# An antibody Fv against a Parcubacteria response regulatory domain

The target is a response regulatory domain-containing protein from the Parcubacteria group, and the binder is an antibody Fv.

Target sequence: MNSKPLVLIVDDEPEMLDIYGTVLRQAGFDVVLARDGQEGIGVAKKTHPDLILMDIKMPVLDGMDATMKLKSDEATRDIKVVFLTAFGDPEVDKKVAHAYGAIDFVKKGATSLDEFARLVGGYIAKGDVGNAPTPS

Starting design: VH: QVQLVQSGAEVKKPGSSVKVSCKAFGGNVFVPAISWVRQAPGQGLEWMGRIVPVFGNRNYAQKFQGRVTLIADKSTNTAYMELSSLRSEDTAVYYCAGLYPRDNTPLIEIWGQGTMVTVSS VL: DIQMTQSPSSLSASVGDRVTITCRASQGIDNFLAWYQQKPEKAPKSLIYAADILQSGVPSRFSGSGSGTDFTLTISSLQPEDFATYYCQQDFQYPVTFGGGTKVEIK

Structure prediction before any mutation:
């Protein structure tokens, strides 16, 4: 393990950034933060995280727009995105997440913080096996 | 192949409301981001707002805040734009446009044919 | 709101001419700039997104360039079917805004 996995958290609520940032750092991840979709794209281009946790409902530019923009750019399209959604959002499922270029979604508050950290680790690990390119 | 078909032209009196429909064929109305754009006669394009039905997001241009309501109805596979307190300046062609997400490819943008709304006394 | 200023507002050109249309944003918008073509009585058609990426099915005589605040649409060899009004559009932040349009008339 030569470097910690890097997670970008994009959420317009400072408390959510603090809570999830702390949990993931304690679980062994490096964390960078952004407060809207526009900032999230900028940070993703600069830092090339292993995973983006993308809140959907944000001012300035929402997480759906941000994700579609990231997936339309060759420089960032390989970065994994998982949506963070409110527990009351209707009709959200894995197919919908895939349609917008995310690999899955997680409802905020639906898991314990320890379980959340394990989910994040699982998302990062999944793509390394199934989608890893041949070493060059 | 997705198509967006809009309701027919309407003539309205000042102070009334209009509800323009946008029905999806060959695709789902709930998956795309649906924007509403209008164009007054002889003028340019003006974005009014958008809805992402599957996530419940709505964003309106400030100019229309309080007068415009964007709705999607899954049972009829139809999006609606409702504009209230109409005035003569609202005379325009109203378009719906669906921005359909796809993995690994450029976004595909599908426009309705437009709906002429005329506001006159 | 981000204002998009297009120039010229109109132009006349001959078939085969190189046509250049410019668009300036009132603040930096990275490459979140699209170009649309609209013919009379028709909905707009997307030509270019992300400043320089051609939409599927758009002829290669169309190209886009620029980033930040200054953007250009070029038609390398104008054809009769290119008679239309062209709009730039930013989607860097809400509200989404369009330029005022450039009407291209074939001489």
């Amino acid at each position: 393990m030569n470097s910690k996995p890097l997670v970008l958290i994009v959420d317009d609520e400072p408390e959510m950034l603090d809570i999830y940032g702390t949990v993931l750092r304690q679980a062994g991840f490096d964390v960078v933060l952004a407060r809207d979709g526009q900032e999230g794209i900028g940070v993703a281009k600069k830092t090339h995280p292993d995973l983006i946790l993308m809140d959907i409902k944000m001012p300035v530019l929402d997480g759906m727009d941000a994700t579609m923009k990231l997936k339309s750019d060759e420089a960032t399209r390989d970065i994994k995105v998982v949506f963070l959604t409110a527990f009351g959002d209707p009709e959200v499922d894995k197919k919908v997440a895939h349609a917008y270029g995310a690999i899955d979604f997680v409802k905020k508050g639906a898991t314990s913080l320890d379980e959340f950290a394990r989910l994040v680790g699982g998302y990062i690990a999944k793509g390394d096996v199934g989608n890893a390119p041949t070493p060059s | 192949q997705v198509q967006l078909v809009q309701s027919g032209a309407e003539v309205k009196k000042p102070g009334s409301s209009v509800k323009v429909s946008c029905k999806a064929f060959g695709g789902n109305v709930f998956v795309p981001a649906i924007s509403w754009v209008r164009q007054a006669p002889g003028q340019g394009l003006e974005w009014m707002g958008r809805i992402v039905p599957v996530f419940g997001n709505r964003n309106y241009a400030q100019k229309f805040q309080g007068r415009v309501t964007l709705i999607a109805d899954k049972s009829t596979n139809t999006a609606y734009m409702e504009l209230s307190s109409l005035r003569s300046e609202d005379t325009a062609v109203y378009y719906c446009a669906g921005l359909y997400p796809r993995d690994n490819t450029p976004l595909i943008e599908i426009w309705g044919q437009g709906t002429m709304v005329t506001v006159s006394s | 709101d981000i204002q998009m200023t297009q120039s010229p507002s109109s132009l006349s050109a001959s078939v085969g001419d190189r046509v250049t249309i410019t668009c300036r944003a009132s603040q930096g918008i990275d490459n979140f700039l699209a170009w649309y073509q609209q013919k009379p009585e028709k909905a707009p058609k997307s030509l270019i997104y992300a400043a320089d990426i051609l939409q599927s099915g758009v002829p290669s005589r169309f190209s886009g360039s620029g980033s930040g605040t200054d953007f250009t649409l070029t038609i390398s060899s104008l054809q009769p079917e290119d008679f239309a009004t062209y709009y730039c559009q930013q989607d860097f932040q809400y509200p989404v805004t369009f330029g005022g349009g450039t009407k291209v008339e074939i001489k």

Numbering runs sequentially along each chain. Binder residues are marked VH or VL, and unmarked residues belong to the target. All structures and effects described here come from computation, so they are plausible but untested by experiment.

The starting design sets CDR-H2 against a largely nonpolar patch: VH F55 meets I56, M64 and V92, while VH V52 covers M64 and VH V54 covers V96. CDR-H3 lies over the helical residues M68, A99 and Y100. Nearby, D62 and D65 form salt bridges with VH R50 and hydrogen bonds with VL Y94, which follows the loop from V60 to D62. VL D30 pairs with K45, and VL D91 with K69.

Each trial is compared with the baseline, the best design so far.

## Trial 1: VH L107M and VL F32I/I53V

Predicted affinity falls sharply. In the baseline, VH L107 of CDR-H3 rests on M68, VL F32 of CDR-L1 covers I41 and K69, and VL I53 of CDR-L2 grazes S72. Losing the aromatic face at VL 32 may matter, but the variant cannot be placed reliably enough to tell.

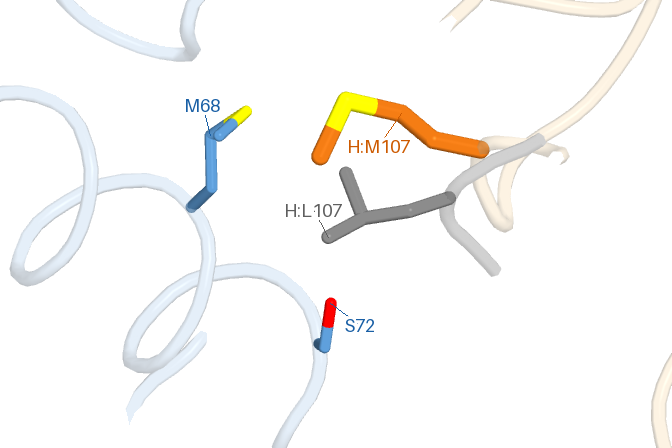
VH L107M near M68 and S72, overlaid on the earlier pose, with the old side chain gray, the new one orange and target residues blue. Here and below, any dashes link polar atoms that lie close in one sampled model; a bond that most other predictions lack is treated as absent in the text.

## Trial 2: VH R50N/F55T/G56A

The result is a large predicted loss, and the binding mode becomes uncertain. Asparagine lacks the charge with which VH R50 holds D62 and D65, and threonine is much smaller than the VH F55 ring lying against I56, M64 and V92. Either change could be costly. VH G56 has no lasting contact to lose.

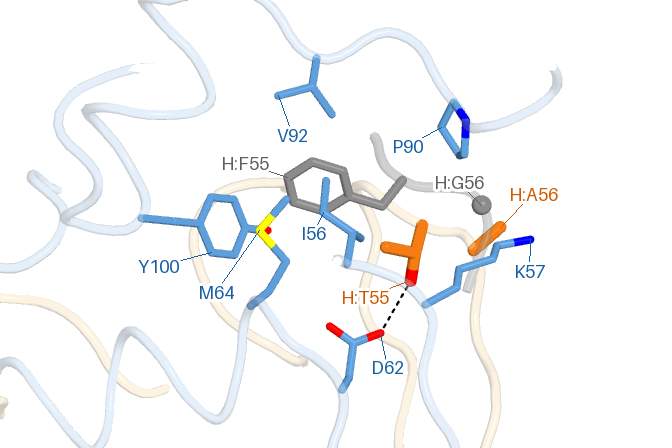
VH F55T/G56A with target residues including I56, M64 and V92.

## Trial 3: VH N104G and VL D91S/F92E

The predicted effect is strongly negative. The original residues supply a hydrogen bond from VH N104 to R77, a salt bridge from VL D91 to K69, and both packing and a backbone hydrogen bond from VL F92 to Q38. With no dependable pose for the variant, their separate importance is unclear.

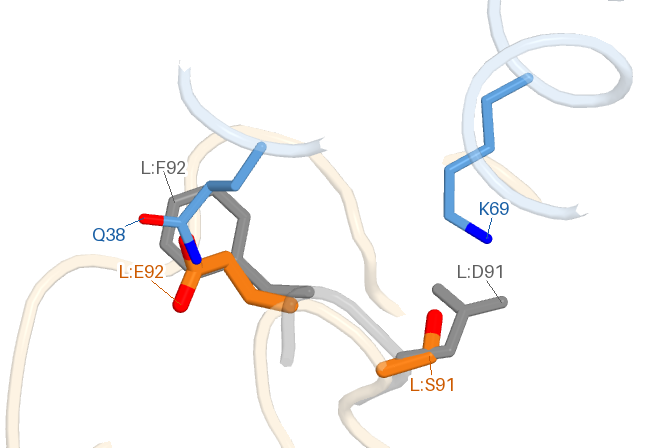
VL F92E/D91S near Q38 and K69, overlaid on the earlier pose.

## Trial 4: VH F30L and VL F32W/F92S

These mutations bring a predicted gain and become the baseline. VL W32 stays against K69 but gives up I41. VL S92 loses the former grip on Q38 and only brushes Q38, L61 and K69, while VH 30 in CDR-H1 makes no stable contact in either form. A broad indole suits the aliphatic stem of a lysine, but the contacts do not explain the gain.

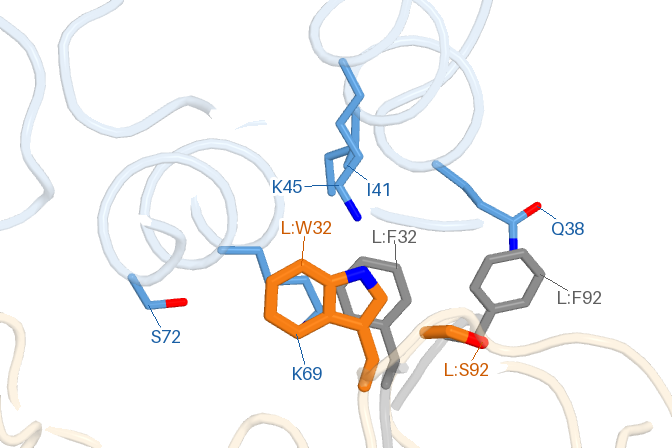
VL F32W/F92S with Q38, I41, K45, K69 and S72.

## Trial 5: VH R50L/R102N and VL S92T

Predicted affinity is far lower, and the model finds no convincing placement. VH R102 only skims A99, and VL S92 is also a light contact. The likeliest cause is VH R50L, which offers the acidic D65 a hydrocarbon in place of a salt bridge, although the trial does not isolate it.

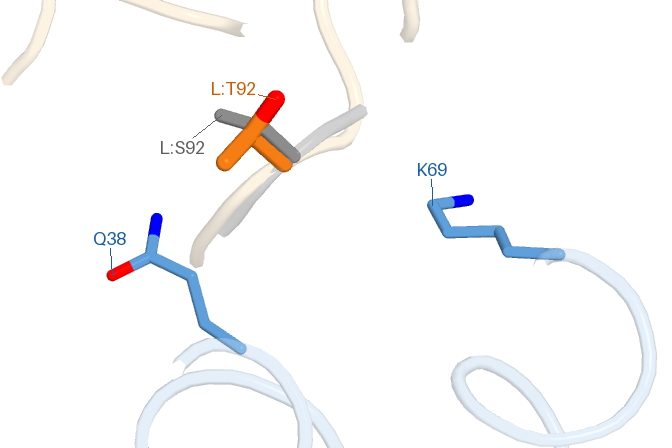
VL S92T near Q38 and K69, overlaid on the earlier pose.

## Trial 6: VH F55I/N59R and VL Y94R

A large predicted loss follows, again without a reliable pose. The mutations remove the VH F55 ring from I56, M64 and F105, and the VL Y94 ring from V60, L61 and D62. VH N59 only grazes D62. Arginines might seem suited to D62 and D65, but tyrosine combines hydrogen bonding to both with a flat packing surface that may be hard to replace.

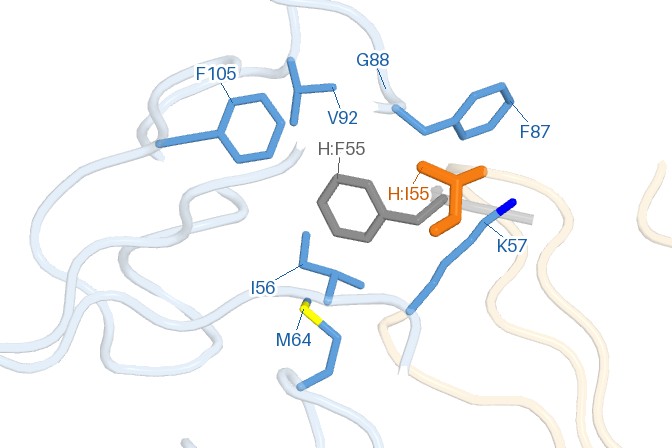
VH F55I near I56, M64 and F105, overlaid on the earlier pose.

## Trial 7: VH F55I/N57P and VL Y49F

Predicted affinity decreases. VH I55 keeps I56 but no longer reaches M64 or F105. VH P57, lacking asparagine's amide, loses the hydrogen bond to D62 and the contact with K57. The framework mutation VL Y49F removes only a faint touch on S72, so the weakened CDR-H2 contacts are the more probable cause.

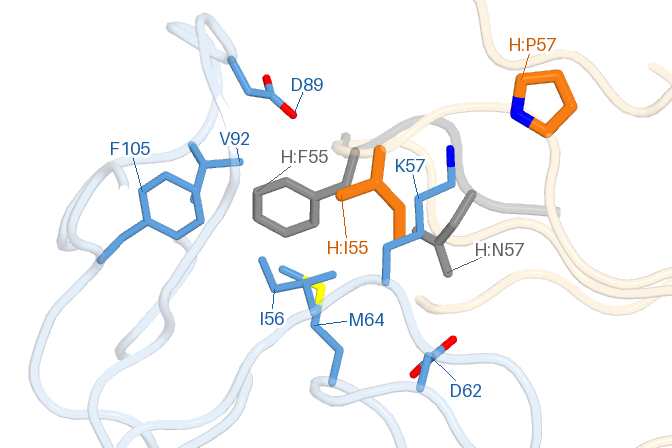
VH F55I/N57P with I56, K57, D62, M64 and F105.

## Trial 8: VH L99K/R102P/N104G

Predicted affinity increases, and this variant becomes the baseline. All the changes lie in CDR-H3. VH K99 preserves leucine's contact with M68, as its long aliphatic stem allows. VH P102 settles against K71, whereas the arginine only skimmed A99. VH N104 has no persistent contact by this stage, and neither does glycine. Proline and glycine may favor a better loop shape, but no mutation can be credited alone.

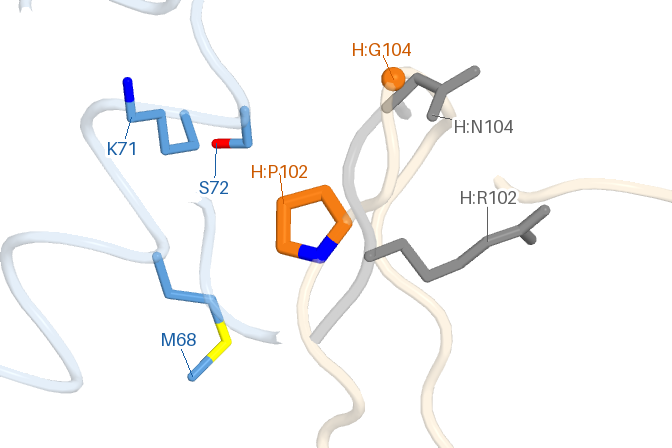
VH R102P/N104G near M68, K71 and S72, with the old binder overlaid on the new pose.

## Trial 9: VH V54H/N59K/P102Y

Here the predicted loss is large. VH H54 still meets V96, though with a more polar group, and VH K59 shifts a weak contact from M58 and D62 to P59 and V60. VH Y102 loses proline's contact with K71. Elsewhere, VL Q93 loses its hydrogen bond to Q38 and VH F55 gains D89. The cost may be spread over several sites.

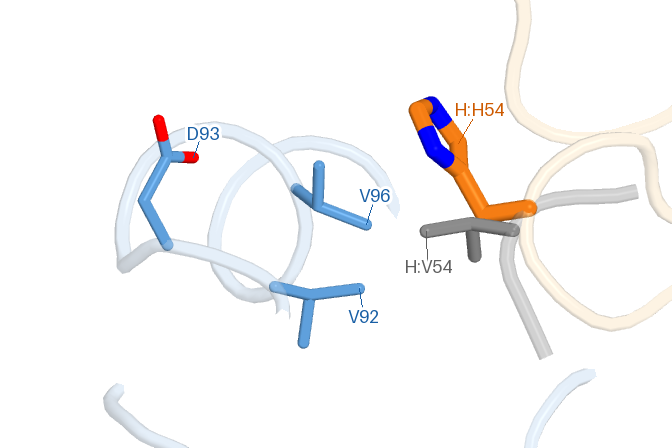
VH V54H with V92, D93 and V96.

## Trial 10: VH V31L/R50Y/P102S

Predicted affinity drops steeply. VH L31 retains the backbone hydrogen bond to Y100, but VH S102 leaves K71. VH Y50 still lies against D65 and hydrogen-bonds to D62 and D65, yet it cannot form salt bridges. Together with the earlier substitutions at VH 50, this suggests that the acidic pair prefers a positive partner.

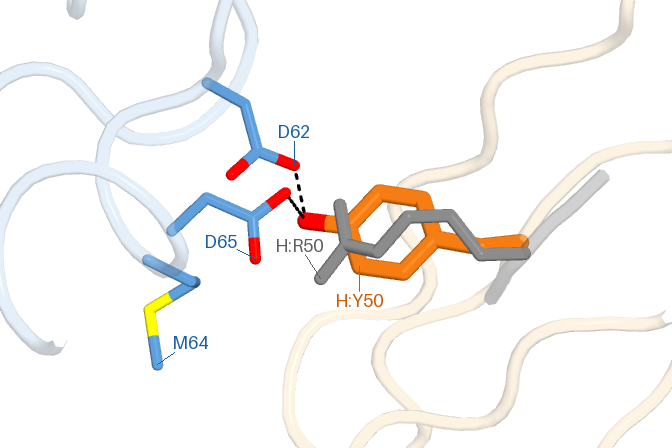
VH R50Y with D62, M64 and D65.

## Trial 11: VL D91S/S92E/Y94R

The predicted effect is severely negative, and no trustworthy pose emerges. In the baseline, this part of CDR-L3 binds K69 through VL D91, Q38 through the backbone of VL S92, and the V60 to D65 stretch through VL Y94. Removing the salt bridge and the tyrosine ring together plausibly unseats the loop.

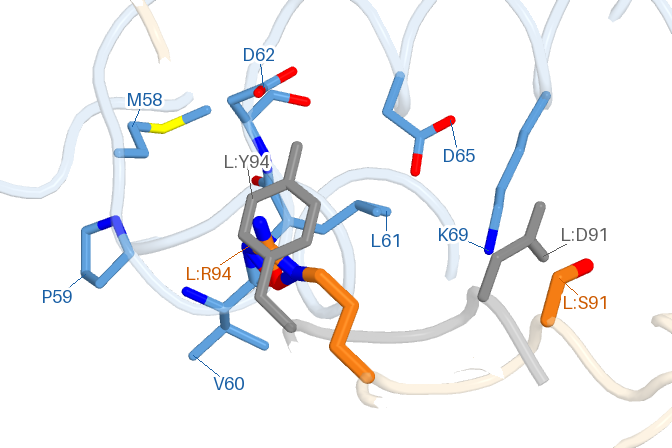
VL Y94R/D91S with target residues including V60, L61, D62, D65 and K69.

## Trial 12: VH G56Y/L107Y and VL D91N

Predicted affinity is essentially unchanged, so the baseline stays. VL N91 keeps the backbone hydrogen bond to K69 and replaces the salt bridge with a hydrogen bond. VH Y107 sits more firmly on M68, VH Y56 finds no lasting partner, and VH F55 adds T85 and D89. Either the charge at VL 91 is dispensable or the extra packing offsets its loss.

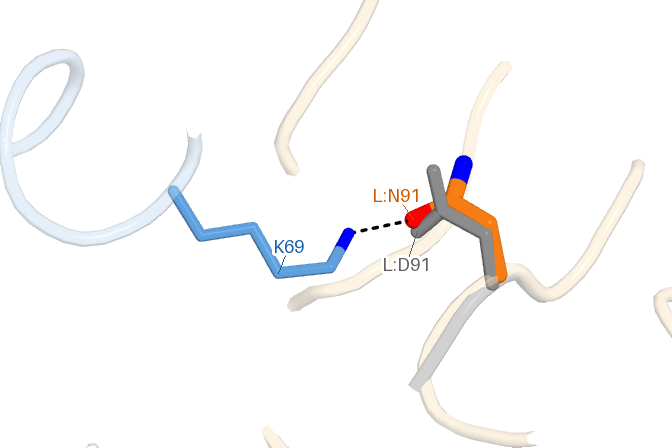
VL D91N beside K69.

## Trial 13: VH P32M/L107F/E109N

The predicted effect is positive, and these mutations enter the baseline. None makes a firm contact: VH M32 grazes Y100 as proline did, VH F107 loses a faint touch on M68, and VH 109 remains without a partner. However, VH V31 gains V96, and VH F55 gains T85 and D89. The benefit may be indirect, through loop positioning, although the same VH F55 contacts bring no net predicted gain in trial 12.

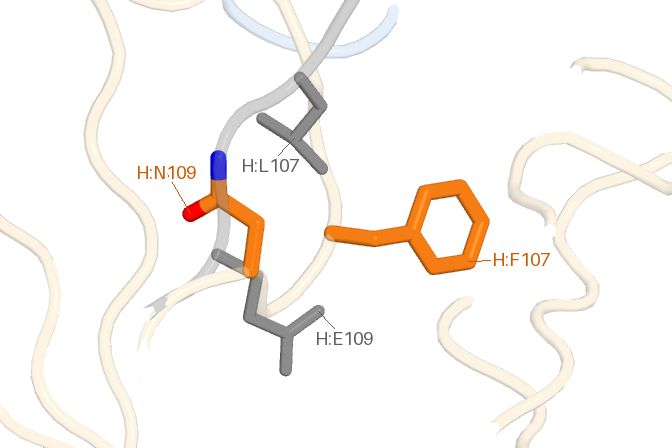
VH L107F/E109N, with the old binder overlaid on the new pose and no target residue near enough to draw.

## Trial 14: VH F55W/K99L and VL D30H

Predicted affinity is much lower. VH W55 keeps I56 and M64 but trades T85, D89, P90, V92 and F105 for F83, F87 and V96, suggesting that the larger ring sits differently. VH L99 retains M68 but loses the salt bridge that lysine now makes with D65, while relieving a close approach of like charges at K69. VL H30 gives up the salt bridge to K45. VH N57 also leaves K57, and VH P102 leaves its current partner, A99.

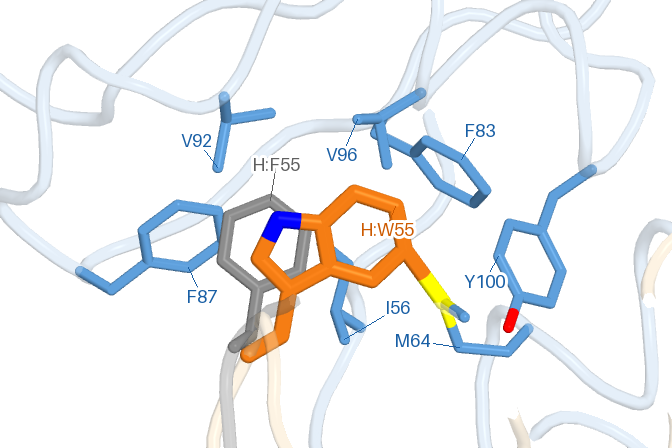
VH F55W with target residues including I56, M64, F83, F87 and V96.

## Trial 15: VH F55L/P101S and VL D91E

This combination gives a large predicted loss. VH L55 retains only I56 and P90 from the phenylalanine's pocket. VH S101 drops proline's packing against M68 and Y100 and merely brushes A99. VH P102 loses A99, while VH V52 gains Y100. Since VL E91 preserves the bonds to K69, reduced nonpolar packing by VH is the likelier explanation.

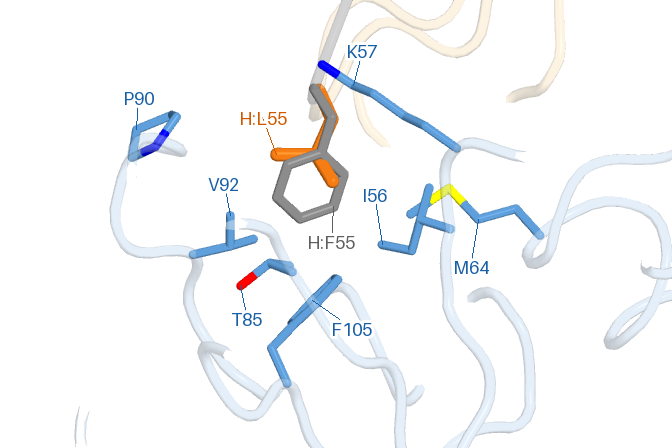
VH F55L with target residues including I56, M64, P90 and F105.

## Trial 16: VH A33M/F55M and VL S92Y

The outcome is a predicted loss. VH M33 reaches M64, D65, M68 and Y100, where alanine only grazed Y100. VH M55 holds I56, M64, T85 and D89 and adds a backbone hydrogen bond to K57, but loses P90, V92 and F105. VL Y92 lies against Q38 and still hydrogen-bonds to it, though its backbone bond and the VL Q93 bond to Q38 disappear. The new contacts apparently fail to compensate.

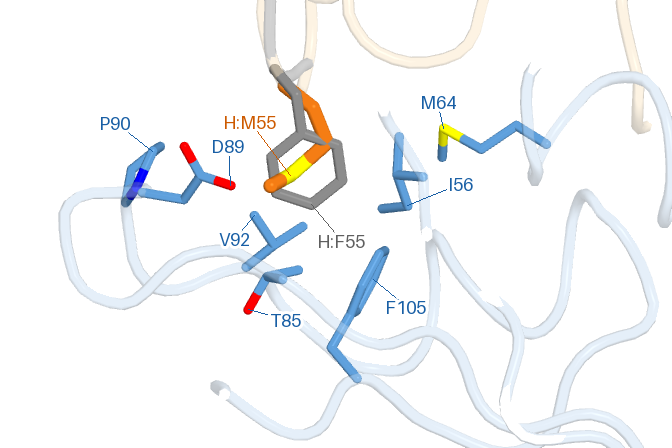
VH F55M with I56, M64, T85, D89, P90, V92 and F105.

## Trial 17: VH L30M/F55Y/P101Q

Predicted affinity decreases markedly. VH Y55 keeps I56 and M64, gains F87 and V96, and hydrogen-bonds to D93 and, through backbone, to K57. It abandons the rest of the pocket, perhaps because its hydroxyl needs a polar partner. VH Q101 only skims K71, A99 and Y100, and VH M30 loses a faint contact with V96. Packing also lapses between VH N57 and K57, VH P102 and A99, and VL Y94 and D62.

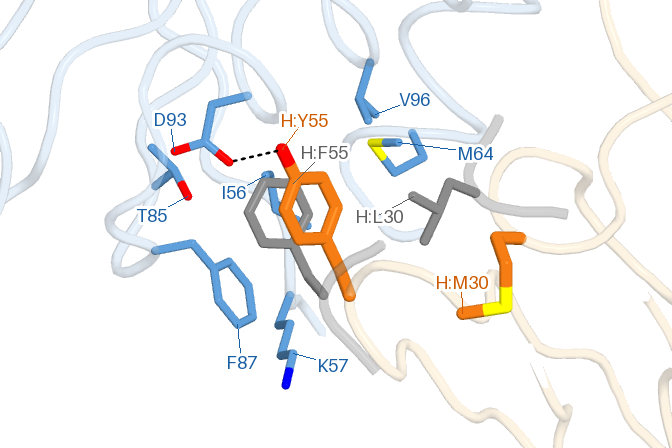
VH F55Y/L30M with target residues including I56, K57, F87, D93 and V96.

## The final design

The best design is the baseline from trial 13, carrying VH F30L/P32M/L99K/R102P/N104G/L107F/E109N and VL F32W/F92S. Its predicted affinity is far higher than that of the start, and its interface is modelled with confidence.

Final sequence: VH: QVQLVQSGAEVKKPGSSVKVSCKAFGGNVLVMAISWVRQAPGQGLEWMGRIVPVFGNRNYAQKFQGRVTLIADKSTNTAYMELSSLRSEDTAVYYCAGKYPPDGTPFINIWGQGTMVTVSS VL: DIQMTQSPSSLSASVGDRVTITCRASQGIDNWLAWYQQKPEKAPKSLIYAADILQSGVPSRFSGSGSGTDFTLTISSLQPEDFATYYCQQDSQYPVTFGGGTKVEIK

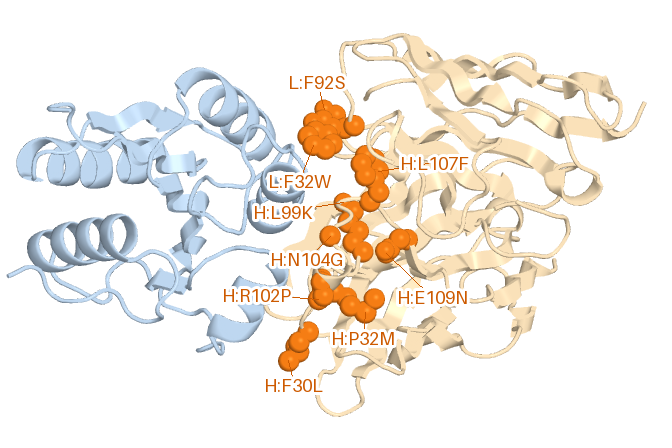
The whole final complex, with the target pale blue, the binder pale orange and side chains that differ from the start shown as orange spheres.

## What the predictions favor

Because mutations come in groups, the preferences at single positions are inferences. The most consistent is for phenylalanine at VH 55, in the pocket formed by I56, M64, T85, D89, P90, V92 and F105. Every replacement tried, whether smaller, larger or more polar, accompanies a predicted loss. Valines at VH 31, 52 and 54 extend this nonpolar contact, and prolines at VH 101 and 102 suit the helical surface of M68, A99 and Y100.

At D62 and D65, the predictions favor arginine at VH 50 and tyrosine at VL 94, supported by VH N57 and VH K99. The basic residues K45 and K69 are matched by aspartates at VL 30 and 91, although asparagine appears tolerable at VL 91. Tryptophan at VL 32 covers K69, and VL S92 and VL Q93 hydrogen-bond to Q38.

The changes to avoid are neutral residues at VH 50, arginine at VL 94, serine at VL 91, polar replacements for the prolines at VH 101 and 102, and any substitution that trades away the fit of VH F55 for new contacts nearby.